Substitutions in a nanobody against a bacterial nuclease-domain protein

The surface covered by this nanobody consisted of strands bearing isoleucines and a tryptophan, a helical stretch with charged side chains, and neighboring loops. It belonged to a bacterial Phage-Barnase-EndoU-ColicinE5/D-RelE like nuclease 2 domain-containing protein. All structures and binding effects described here were computed, and none was measured.

Target sequence: MITLFPCPYLQREVILTLEREQHITERHPDLLPQYKQYLAETLLKPLLMRRSRRANNALLFSRWFDEIRRGHYVVISVITDTVPNIHPWIITAHLSRRMSKGDIIWQRL

Starting nanobody (VHH, 115 residues): QLQLVESGGGLVQAGGSMRLSCAASRNIAHDLMGWHRQAPGKQRELVAKILVGLTGYADSVKGRFTISRDNTKNTVYLQMNSLKVEDTAVYYCAAFDANTLESYWGQGTQVTVSS

Numbering runs sequentially along each chain and follows no antibody scheme. Each mutant was made from, and compared with, the best design up to that point, called the baseline.

Mutant 1, Val52→Ala/Leu101→Glu, was predicted to be severely damaging. In the baseline, Val52 in CDR2 rested against target Thr17, and Leu101 in CDR3 against target Arg54. The mutant could not be placed reliably on the target. Glutamate near an arginine looks attractive, but both substitutions removed nonpolar surface, which may have outweighed any charge pairing.

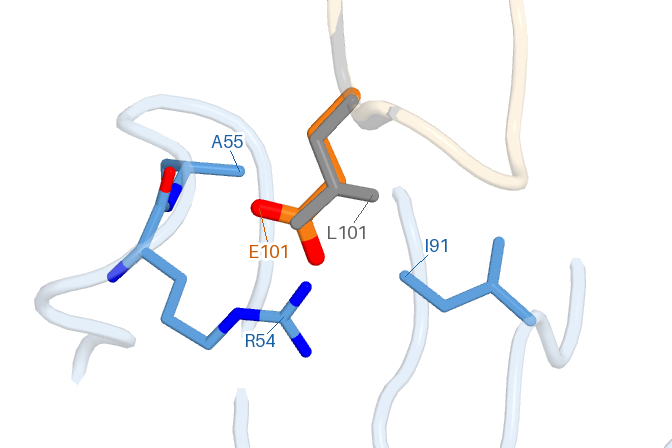
Leu101→Glu overlaid on the baseline pose, with the old side chain gray, the new one orange, and target Arg54, Ala55 and Ile91 blue. Each close-up shows one of several predicted models, with close polar atoms joined by dashes; the discussion ignores those that don't recur across predictions.

Mutant 2 carried Phe96→Leu/Leu101→Lys and was computed to be strongly unfavorable. Phe96 in CDR3 had packed against target Ile79 and Trp89, and no dependable binding mode remained after the change. Leucine offers less surface than a phenyl ring, while lysine could have been repelled by target Arg54. Either might explain the loss.

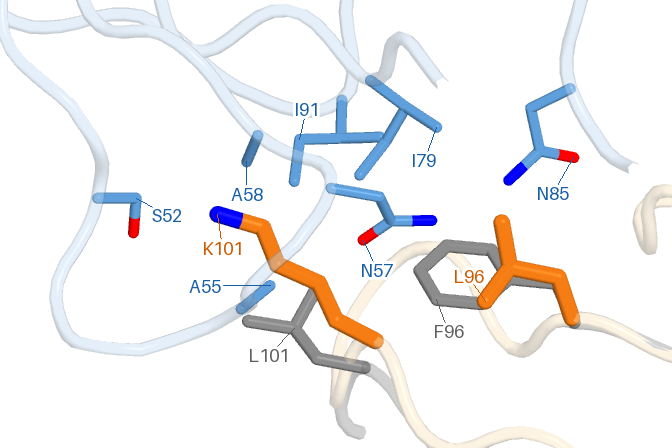
Phe96→Leu/Leu101→Lys on the baseline pose, near target Ala55, Ile79 and Ile91.

In mutant 3, Lys49→Asn/Leu51→Phe was predicted to be very damaging. These CDR2 residues had touched target Ile86 and Trp89, respectively, but their replacements had no trustworthy placement. Phenylalanine often pairs well with tryptophan, although here the rigid ring may not have fitted where leucine did. The asparagine's share in the result could not be separated.

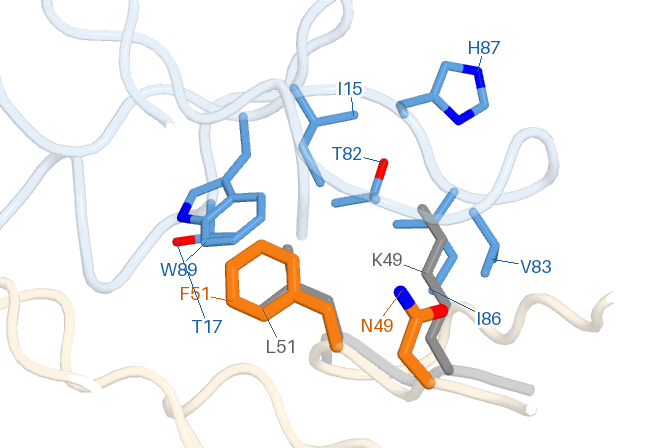
Lys49→Asn/Leu51→Phe beside target Ile15, Ile86 and Trp89.

Asn99→Asp/Leu101→Phe, mutant 4, was computed to be highly unfavorable. Asn99 in CDR3 had formed a hydrogen bond to Arg20 in the target's helical stretch. Aspartate could in principle make that a salt bridge, but the modelled complex was too uncertain to show one. The cost of partly burying a charge, or the added bulk near target Arg54, may have been responsible.

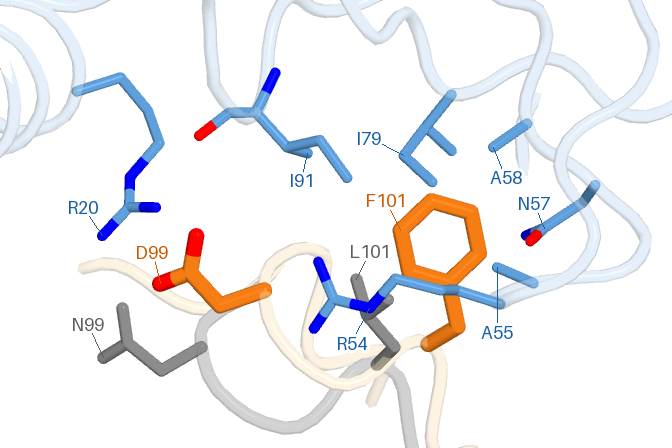
Asn99→Asp/Leu101→Phe superimposed on the baseline pose, with target Arg20, Arg54 and Ile91.

Mutant 5 combined Phe96→Trp/Asn99→Asp, a pair predicted to be severely damaging. The packing against target Ile79 and Trp89 and the hydrogen bond to Arg20 gave way to an unresolved interface. Tryptophan kept the aromatic character but may have been too large, though the aspartate could also have caused the loss by itself.

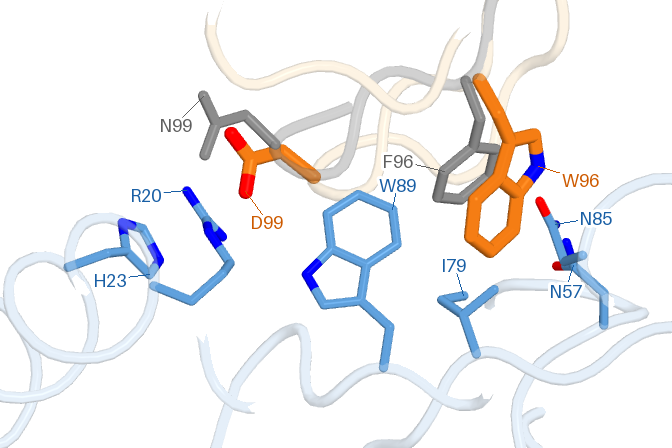
Phe96→Trp/Asn99→Asp on the baseline pose, near target Arg20, Ile79 and Trp89.

For mutant 6, Phe96→Pro/Leu101→Phe, the computed effect was strongly unfavorable. No convincing orientation on the target emerged. Proline removed the ring that had met target Ile79 and Trp89, and its restricted backbone may have reshaped CDR3. Adding a ring at binder position 101 did not rescue the design.

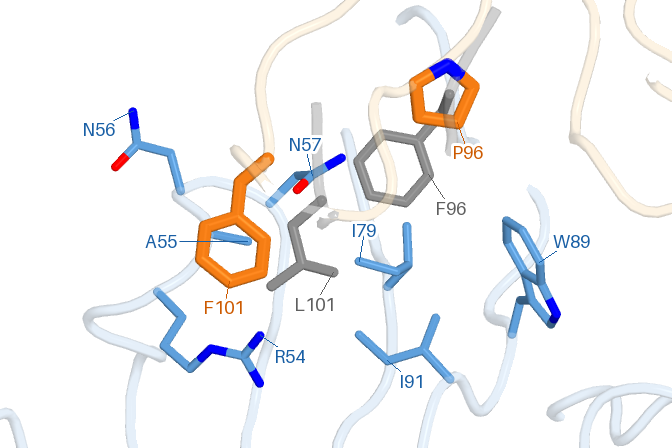
Phe96→Pro/Leu101→Phe overlaid on the baseline pose, with target Arg54, Ile79 and Trp89.

Mutant 7, Leu54→Tyr/Phe96→Ala, was predicted to be very damaging. Leu54 in CDR2 had lain against target Ile15, a natural pairing of aliphatic side chains. Tyrosine brought bulk and a hydroxyl to that spot, while alanine presumably left a gap beside target Ile79 and Trp89. The new contacts were too uncertain to confirm either effect.

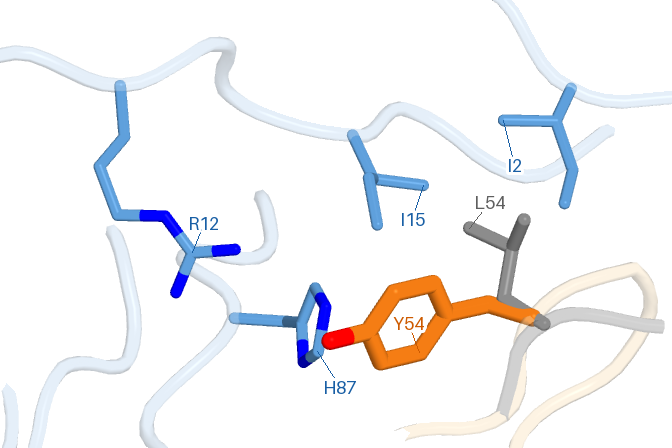
Leu54→Tyr on the baseline pose, near target Ile2, Ile15 and His87.

With Leu54→Phe/Phe96→Val, mutant 8 was computed to be highly unfavorable. It too lacked a reliable placement. Valine is hydrophobic but probably too short to span target Ile79 and Trp89, and a ring may have crowded target Ile15. Every replacement of binder Phe96 had accompanied a large loss, though always alongside another substitution.

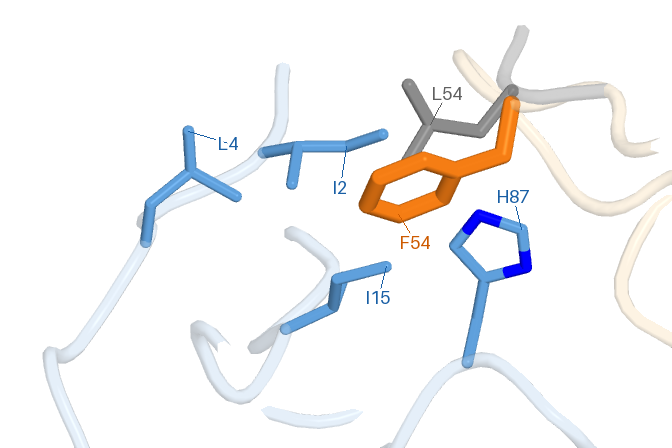
Leu54→Phe superimposed on the baseline pose, with target Ile2, Leu4, Ile15 and His87.

Mutant 9, Leu54→Phe/Leu101→Phe, was predicted to be damaging, though less severely than the preceding mutants. Rings replaced the leucines that had met target Ile15 and Arg54, and the binding mode was again uncertain. Each substitution had fared worse when paired with a change at binder Phe96, which suggested that keeping that residue limited the harm.

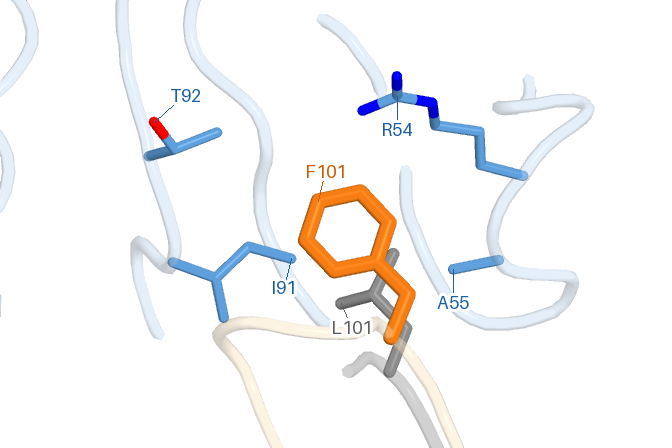
Leu101→Phe beside target Arg54, Ala55, Ile91 and Thr92.

Mutant 10 carried His30→Asn/Lys49→Thr and was predicted to be strongly advantageous. Asn30 in CDR1 kept the histidine's contact with target Glu19, and Thr49 kept the lysine's contact with target Ile86. Binder Leu51 also gained packing against target Ile15. A short, uncharged threonine may have suited the nonpolar Ile86 better and let CDR2 settle, but neither substitution was tested alone. Both entered the baseline.

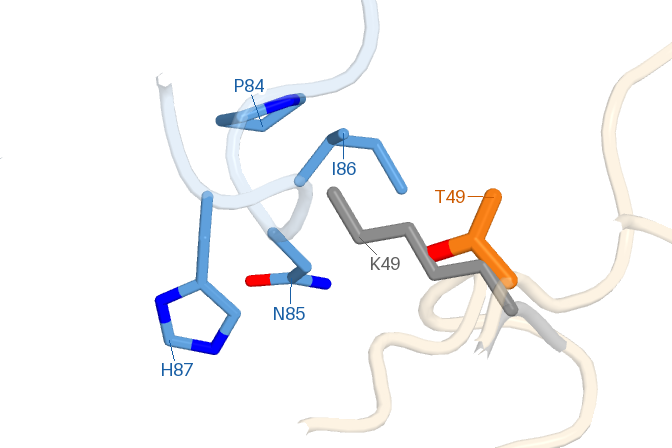
Lys49→Thr beside target Pro84, Asn85, Ile86 and His87.

In mutant 11, Leu54→Gln/Ala98→Asp was computed to be strongly unfavorable. Leu54 had been touching target Ile2 and Ile15, while Ala98 in CDR3 sat among target Arg20, Trp89 and Ile91. The mutant had no well-defined interface. Both substitutions put polar groups into largely hydrophobic surroundings, and the nearby arginine probably could not compensate for an aspartate squeezed into a methyl group's space.

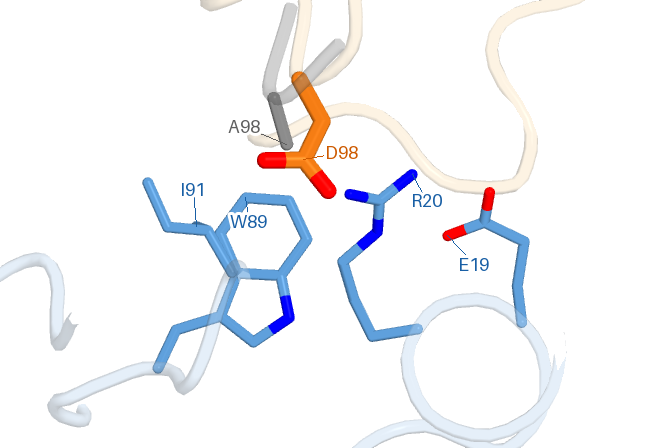
Ala98→Asp on the baseline pose, among target Glu19, Arg20, Trp89 and Ile91.

Leu32→Ala/Gly56→Ser, mutant 12, was computed to be favorable and became the baseline. Leu32 in CDR1 had leaned on target Trp89, whereas Ala32 met target Ile86 as the nanobody shifted. Gly56 in CDR2 had grazed target Asn85, and serine made no consistent contact.

In the new position, binder His36 packed against target Pro84, binder Phe96 reached target Thr82, and binder Ser103 hydrogen-bonded to the backbone of target Val83. Binder Leu46 and Leu54 lost their respective contacts with target Val83 and Ile2. The smaller alanine may have allowed a closer fit to the target loop, although the serine's role was not isolated.

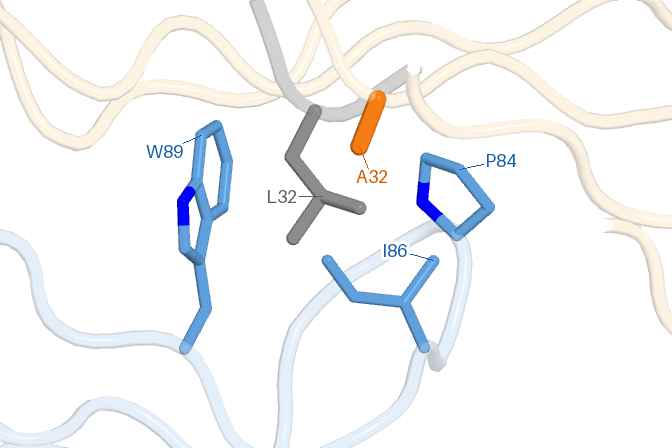
Leu32→Ala with target Pro84, Ile86 and Trp89.

Mutant 13, Leu54→Phe/Asn99→Asp, was predicted to be severely damaging. Leu54 had contacted target Ile15 and His87, and Asn99 had still bonded to target Arg20. Neither replacement could be located with confidence. Both had appeared in earlier losing pairs, consistent with a preference for leucine and a neutral amide at these sites.

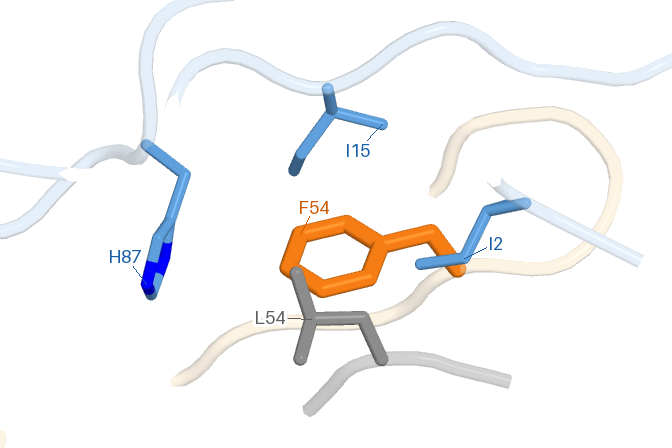
Leu54→Phe beside target Ile2, Ile15 and His87.

For mutant 14, Thr49→Lys/Leu101→Phe, the computed effect was highly unfavorable. Thr49 had only brushed target Pro84, Asn85 and Ile86, while the restored lysine formed a salt bridge with target Asp81. Phe101 kept the leucine's contacts with target Ala55 and Ile91 and added Arg54. These apparent gains did not explain the result. Stripping water from the lysine or accommodating the ring may have cost more than the contacts returned.

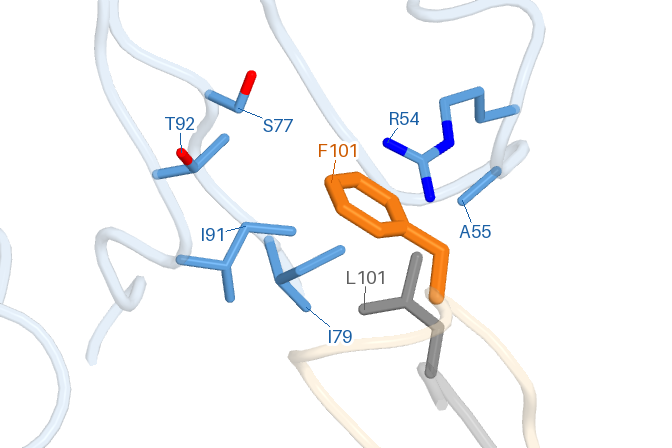
Leu101→Phe among target Arg54, Ala55, Ile79 and Ile91.

Mutant 15 combined Met33→Trp/Leu51→Pro and was predicted to be very damaging. Trp33 in CDR1 only skimmed target Pro84, as methionine had. Leu51 had packed against target Ile15, Thr17 and Trp89, and proline held none of these contacts. Binder Ala32 gained target Pro84, but binder Val52 lost target Ile2. Lost packing and a distorted CDR2 backbone seemed the likeliest causes, though the bulky tryptophan may have contributed.

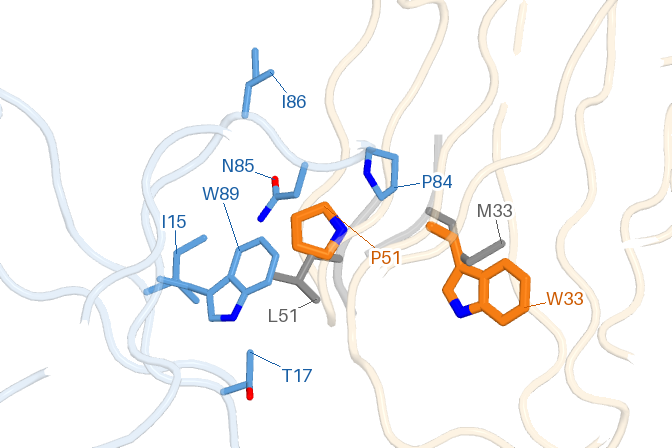
Met33→Trp/Leu51→Pro with target Ile15, Thr17, Pro84 and Trp89.

In mutant 16, Ser56→Gly/Leu101→Ile was predicted to be advantageous, and both substitutions were kept. The restored glycine lightly touched target Ile86, where serine had lacked a steady partner, and Ile101 retained the packing against target Ala55 and Ile91. Binder Thr49 gained a hydrogen bond to the backbone of target Pro84, binder Ala32 met target Asn85, and binder Leu54 regained target Ile2. Glycine's flexibility, isoleucine's different branching or both may have refined the fit.

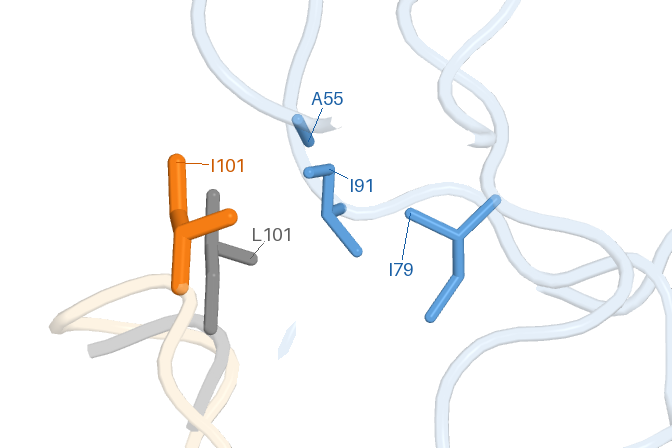
Leu101→Ile beside target Ala55, Ile79 and Ile91.

Mutant 16 was the best design overall and was computed to be far more favorable than the start, with a confidently predicted interface. Its net substitutions were His30→Asn/Leu32→Ala/Lys49→Thr/Leu101→Ile.

Final sequence: QLQLVESGGGLVQAGGSMRLSCAASRNIANDAMGWHRQAPGKQRELVATILVGLTGYADSVKGRFTISRDNTKNTVYLQMNSLKVEDTAVYYCAAFDANTIESYWGQGTQVTVSS

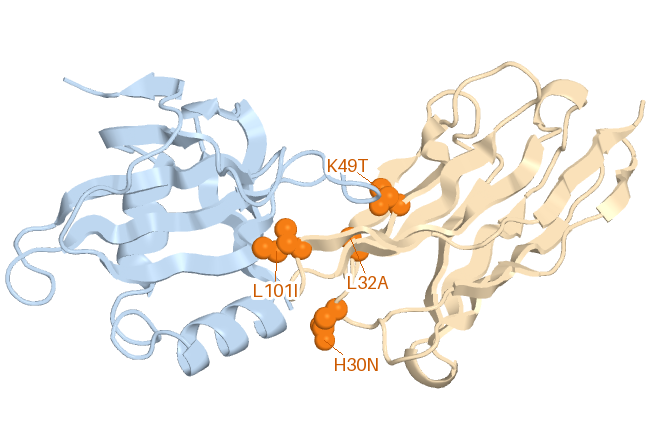
The whole final complex, with the target pale blue, the nanobody pale orange and the side chains that differ from the start as orange spheres.

Against this target, the predictions favored closely sized hydrophobic side chains over the strands. In CDR2, Leu51, Val52 and Leu54 together covered target Ile2, Ile15, Thr17 and Trp89. In CDR3, the preferred set was an aromatic Phe96 against target Ile79 and Trp89, a small Ala98 beside target Arg20 and Trp89, and an aliphatic Ile101 against target Ala55 and Ile91.

Around that core, they favored the neutral amides Asn30 and Asn99 facing target Glu19 and Arg20. The target loop from Val83 to Ile86 was best matched by small binder residues, Ala32, Thr49 and Gly56, with Thr49 and Ser103 hydrogen-bonding to its backbone and binder His36, Ala94 and Trp105 adding packing.

The predictions disfavored designs that replaced binder Phe96 or Leu51, put rings at positions 54 or 101 or glutamine at 54, or carried a charge at 49, 98, 99 or 101, even with an opposite charge nearby. Because all substitutions came in pairs, the best-supported preferences were the recurring ones: phenylalanine at 96, aliphatic side chains at 54 and 101, and uncharged residues at 49 and 99.